Mutating a nanobody against a YbaB/EbfC family protein

The target was a YbaB/EbfC family DNA-binding protein from Mycolicibacterium.

Target sequence: MDGVYDYPGHEVEEVADDGFGAIDGEGEPEDEEQIPVVQVINPPGTVTVTAYLNGSVAQVELDPKVTMLTEAQLADEIRFVAGVAAKRATAVVHVGTVNMLVEQGMDFREARDFVGTNMPFATPEQAGEADRALIARHSER

Starting nanobody, numbered sequentially along the chain: QVQLVETGGGLVQPGGSLRLSCTASGFIFSNSIMTWYRQAPGKQRELVAVIIIFFDATNYTDSVRGRFTISRDNTKNMVYLQMNSLKPEDTAVYYCNVFNTDSWGQGTQVTVSS

Every structure and binding effect described here, however plausible, was computed rather than measured.

Under Phe55Glu+Asn59Glu, the predicted affinity of the starting nanobody moved sharply downward. In its CDR2 loop, Phe55 had rested on the target's Leu53, Val93 and Gly96, while Asn59 had hydrogen-bonded to the backbone of target Asn118. The variant could not be placed reliably, perhaps because these largely nonpolar surroundings offered the charges little compensation.

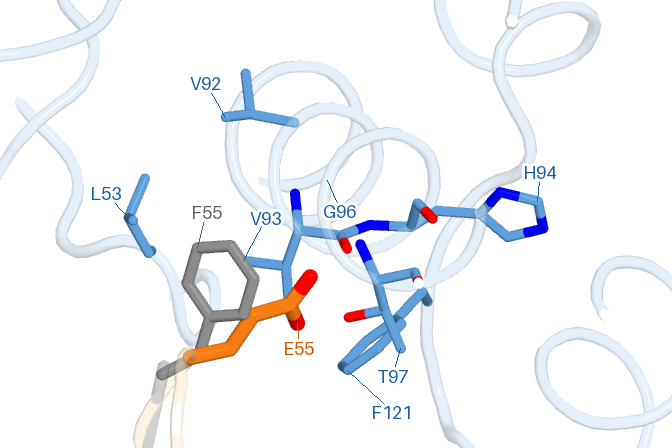
Phe55Glu overlaid on the earlier pose near target Leu53, Val93 and Gly96, with the old side chain gray, the new one orange and target residues blue. Dashes in these pictures mark polar contacts in a single prediction; a bond that most other predictions lack is treated as absent in the text.

Following Phe55Tyr, the target was predicted to be bound far worse than by the running best, still the starting design. Only a hydroxyl was added to the ring lying against target Leu53 and Val93, yet no dependable pose emerged. That arrangement may have left little room for it.

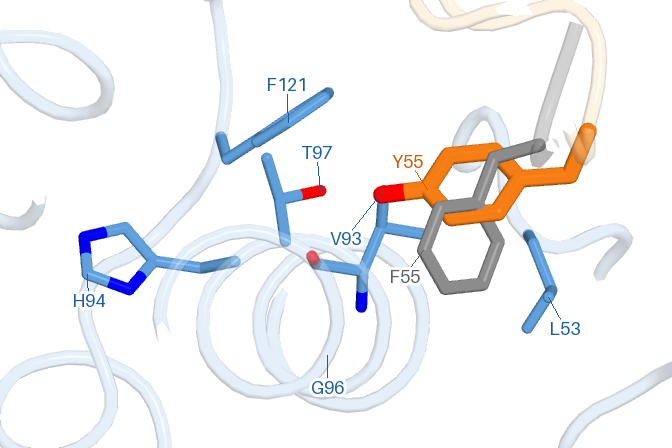
Phe55Tyr overlaid on the earlier pose near target Leu53, Val93 and Gly96.

Carrying Asn31Thr+Ile52Val+Asn59Tyr, the binder formed a much weaker modelled interaction. Asn31, in CDR1, had touched target Met100 and made a backbone hydrogen bond with target Gln104, and Ile52 had nestled among the target's Thr97, Met119 and Phe121. With Asn59 also replaced and the binding geometry uncertain, no single mutation could be blamed.

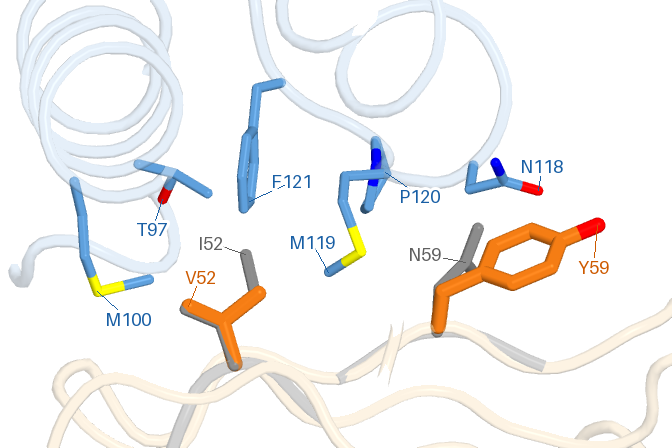
Asn59Tyr and Ile52Val overlaid on the earlier pose near target Thr97, Asn118, Met119 and Phe121.

As a variant of the running best, Asn100Phe was a far weaker predicted binder. This CDR3 asparagine had leaned on target Met106. A ring can pair well with methionine, but here it gave no trustworthy pose, possibly because of its bulk.

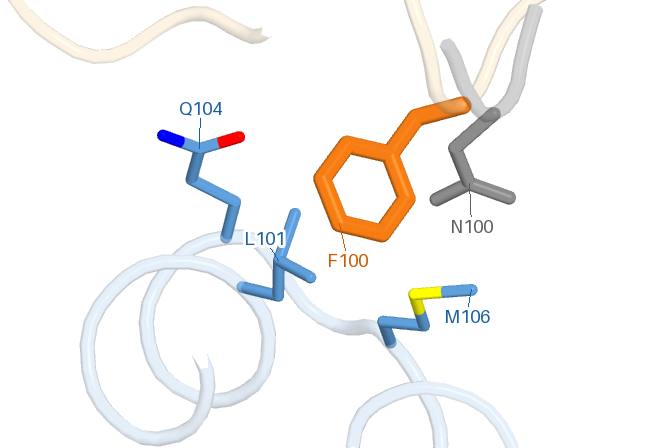
Asn100Phe overlaid on the earlier pose near target Leu101, Gln104 and Met106.

Under Phe55Leu+Ala57Ser+Phe99Tyr, computed affinity fell steeply. Ala57 had touched target Phe121, and Phe99, in CDR3, had covered the target's Leu101, Met106 and Phe114. Removing one ring and adding hydroxyls at the other sites may have spoiled the nonpolar fit, although the new contacts could not be determined.

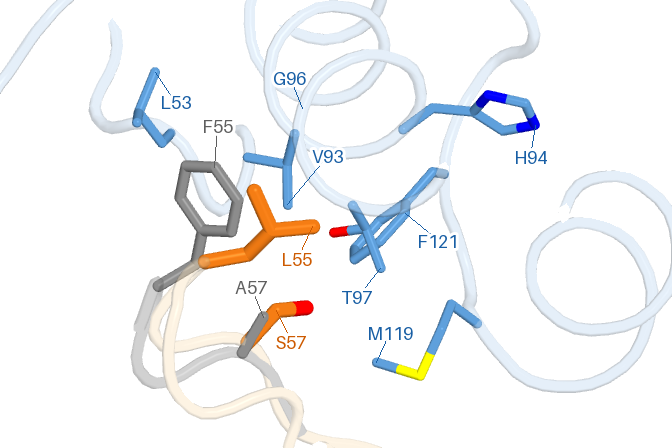
Phe55Leu and Ala57Ser overlaid on the earlier pose near target Leu53, Val93 and Phe121.

Following Ile53Leu+Ala57Leu, the target was expected to be bound far less well. The binder's Ile53 had made no steady contact, while Ala57 had met target Phe121. Both replacements were hydrophobic, but the pose became uncertain, and the contacts offered no clear explanation.

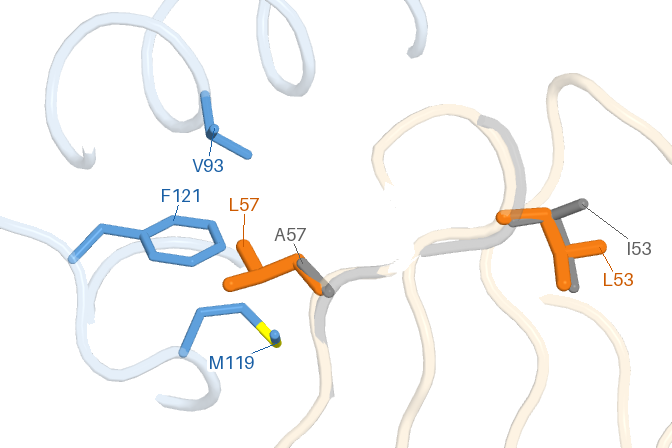
Ala57Leu and Ile53Leu overlaid on the earlier pose near target Val93, Met119 and Phe121.

Carrying Asn31Gln+Phe55Leu, the binder had a weaker predicted interaction than the running best. The amide beside target Met100 and Gln104 grew longer, and the ring against target Leu53 and Val93 disappeared. The model did not settle convincingly on any replacement contacts.

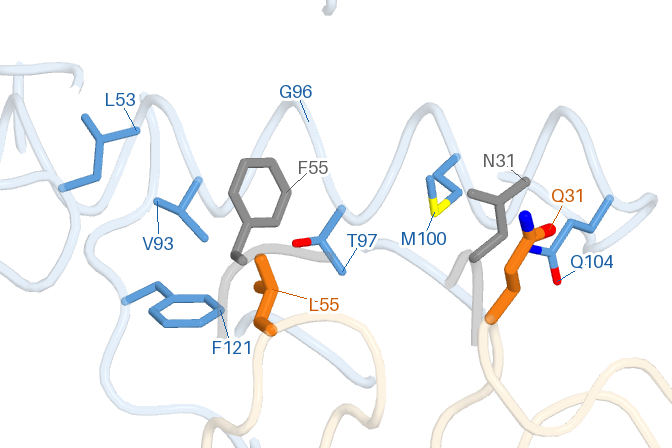
Phe55Leu and Asn31Gln near target Leu53, Val93, Met100 and Gln104.

On its own, Phe55Leu made a much weaker predicted binder, again with no reliable placement. Leucine kept the hydrophobic character but lacked the flat face that had lain across target Leu53, Val93 and Gly96, suggesting that shape mattered here.

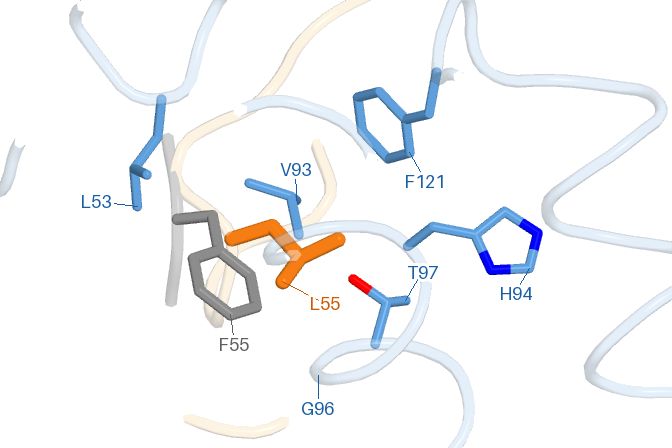
Phe55Leu overlaid on the earlier pose near target Leu53, Val93 and Gly96.

Under Asn59Met, predicted affinity dropped sharply and the pose was left in doubt. Asn59 had combined its hydrogen bond with packing against the target's Asn118, Met119 and Pro120. Methionine could offer packing, but had no amide to bond with that loop's backbone.

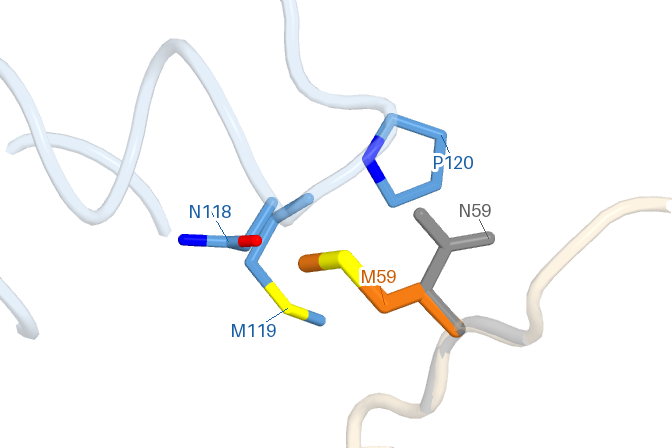
Asn59Met overlaid on the earlier pose near target Asn118, Met119 and Pro120.

Following Phe99Asp, the target was bound far worse in the prediction, with no credible pose. A short carboxylate replaced the ring against target Leu101, Met106 and Phe114, and stripping water from a charge there would probably be costly.

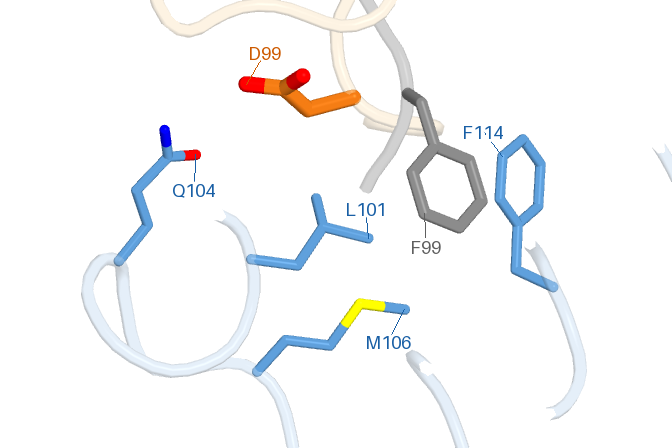
Phe99Asp overlaid on the earlier pose near target Leu101, Met106 and Phe114.

Carrying Asn59Gln, the binder formed a far weaker computed interaction and could not be positioned with certainty. Glutamine kept the amide but extended it by one carbon, so the bond to the target's Asn118 backbone seemed to depend on length as well as chemistry.

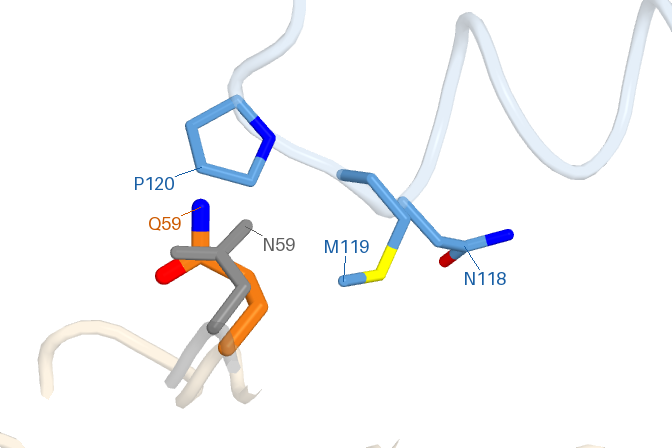
Asn59Gln near target Asn118, Met119 and Pro120.

As a variant of the starting design, Ala57Ile+Phe99Gly was a stronger predicted binder, and it became the running best. Where alanine had reached only target Phe121, isoleucine also met target Leu53, Asn54 and Val93. Gly99 merely grazed target Met106, and as the binder shifted, Phe55 left target Gly96. Fuller packing at position 57 may have outweighed those losses, though neither mutation was tested alone.

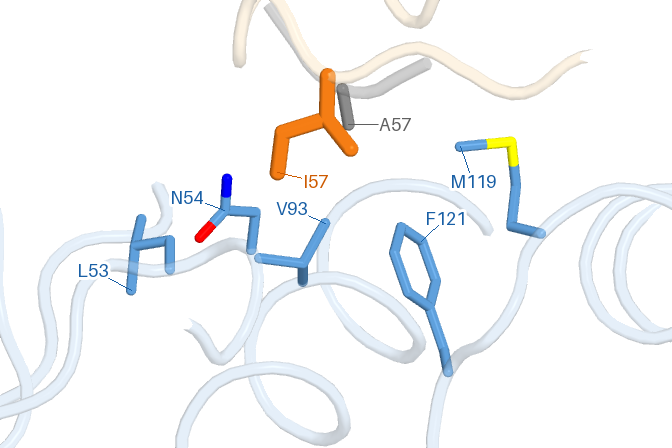
Ala57Ile near target Leu53, Asn54, Val93 and Phe121.

Under Phe55His, the predicted affinity of this new running best moved downward. Phe55 had by now lain against target Leu53, Val93 and Met100, whereas histidine only brushed the first two, in an altered pose. The smaller, more polar ring apparently covered this patch poorly.

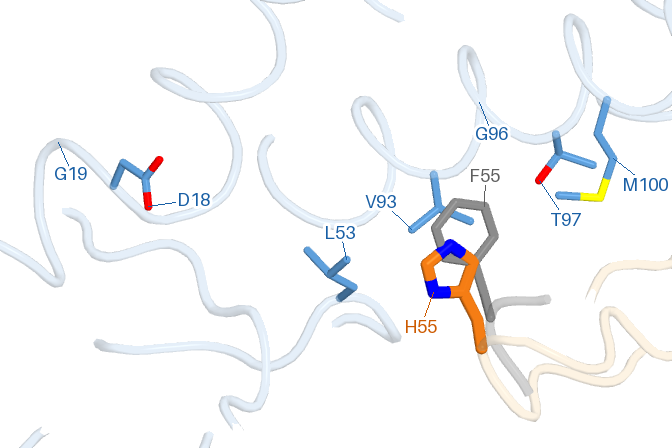
Phe55His near target Leu53, Val93 and Met100.

Following Ser30Arg, the target was predicted to be bound better, and the mutation was kept. The pose moved, but neither serine nor arginine at this CDR1 position made a steady contact with the target, so direct contacts did not explain the gain.

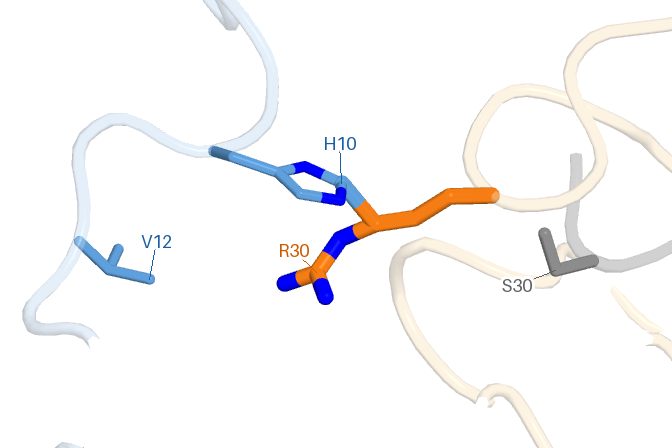
Ser30Arg with target His10 and Val12.

Carrying Phe55Tyr, the binder formed a stronger modelled interaction, and this variant became the running best. Tyrosine touched the same target residues as phenylalanine had: Leu53, Val93 and Met100. The same mutation had fared very badly in the starting design, so the intervening changes in sequence and pose had perhaps made room for the hydroxyl.

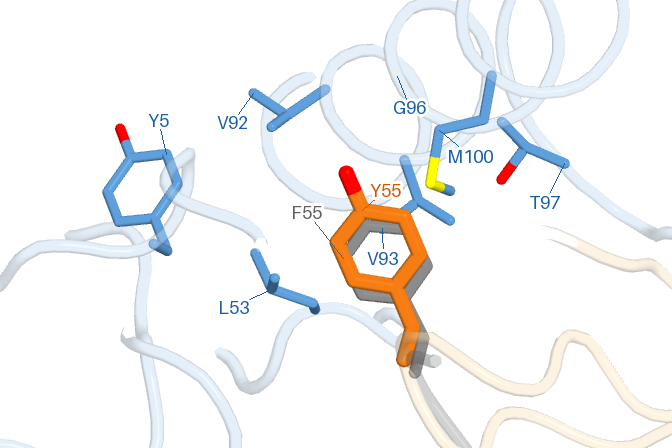
Phe55Tyr near target Leu53, Val93 and Met100.

As a variant of the running best, Asn31Arg+Gly99Lys+Asn100Gly was a stronger predicted binder, and all three mutations were carried forward. Arg31 stayed on target Met100 and traded the backbone hydrogen bond with target Gln104 for a salt bridge to target Glu103. Lys99 restored packing on target Leu101, Met106 and Phe114, presumably through its long hydrocarbon stem. Gly100 gave up asparagine's contact with target Phe114 and only skimmed target Gln104 and Met106.

The binder also repositioned. Its framework Leu47 reached target Asn118, and its Val98 and Thr101 reached target Gln104, while its Ile28 lost a backbone hydrogen bond with that glutamine and its Ile33 and Thr35 left target Phe114. The gain could be credited only to the combination.

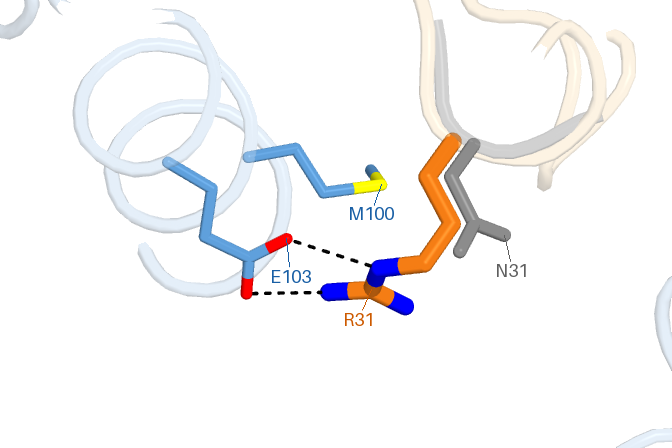
Asn31Arg near target Met100 and Glu103, with the old binder overlaid on the new pose.

Under Phe54Lys+Lys99Ile, predicted affinity moved far downward. The binder's Phe54, in CDR2, had rested on target Val15 and Met100, but lysine found no steady partner. Ile99 kept the contacts of Lys99. In the shifted pose, Arg31 exchanged its salt bridge for a backbone hydrogen bond with target Gln104, Tyr55 left target Met100, and Val98 left target Gln104. The lost ring was the likelier cause, though it was not isolated.

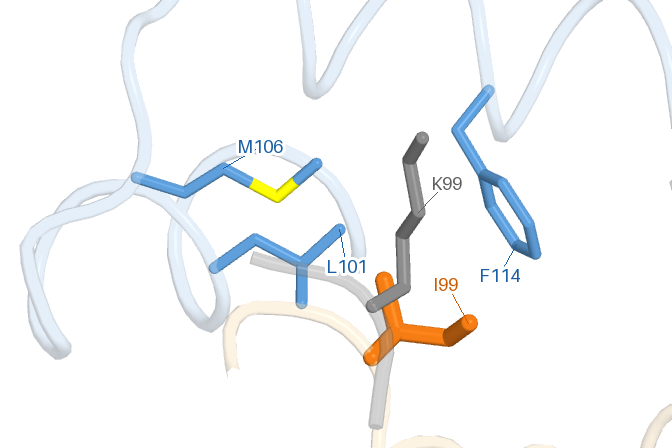
Lys99Ile near target Leu101, Met106 and Phe114.

Following Ile53Arg, the target was expected to be bound worse than by the running best. Neither side chain at this binder position held a steady contact, so the effect was probably indirect. As the pose changed, the binder's Ile33 gained target Met100, but Ile57 lost target Leu53 and Val98 lost target Gln104.

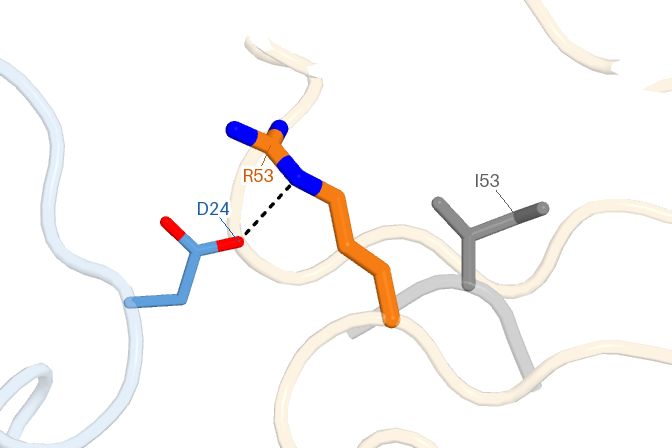
Ile53Arg with target Asp24.

The best design overall carried Ser30Arg+Asn31Arg+Phe55Tyr+Ala57Ile+Phe99Lys+Asn100Gly. It was predicted to bind far better than the starting nanobody, with a confidently modelled interface.

Final sequence: QVQLVETGGGLVQPGGSLRLSCTASGFIFRRSIMTWYRQAPGKQRELVAVIIIFYDITNYTDSVRGRFTISRDNTKNMVYLQMNSLKPEDTAVYYCNVKGTDSWGQGTQVTVSS

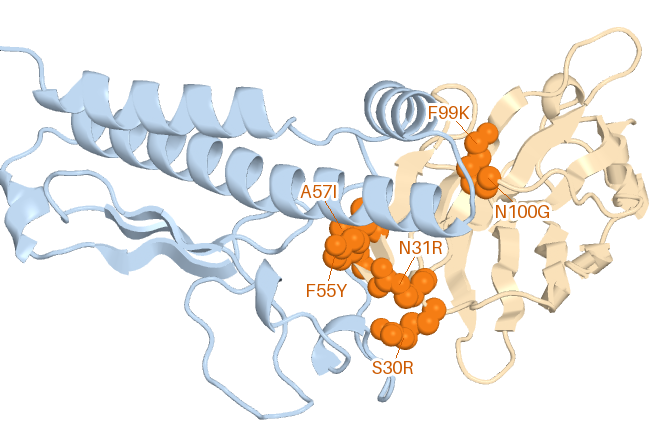
The final complex, with the target pale blue, the binder pale orange and side chains that differ from the start as orange spheres.

Taken together, the predictions favored a largely hydrophobic CDR2. That meant aromatic rings at binder positions 54 and 55, over target Val15, Leu53, Val93 and Met100, with tyrosine preferred at 55 only after other changes. It also meant isoleucine at 52 and 57, beside target Phe121, supported by the binder's Ile33 and Val50 on the adjoining nonpolar surface. Among polar residues, they favored asparagine at 59 for the target's Asn118 backbone and, as a group, arginine at 31 for target Glu103, a long side chain at 99 across target Leu101, Met106 and Phe114, and glycine at 100. Arginine at 30 helped for reasons that remained unclear.

The predictions argued against leucine or histidine at binder position 55, methionine or glutamine at 59, aspartate at 99, phenylalanine at 100, arginine at 53 and, less certainly, lysine at 54. Most of these were judged in only one background, and Phe55Tyr showed that such a verdict could reverse.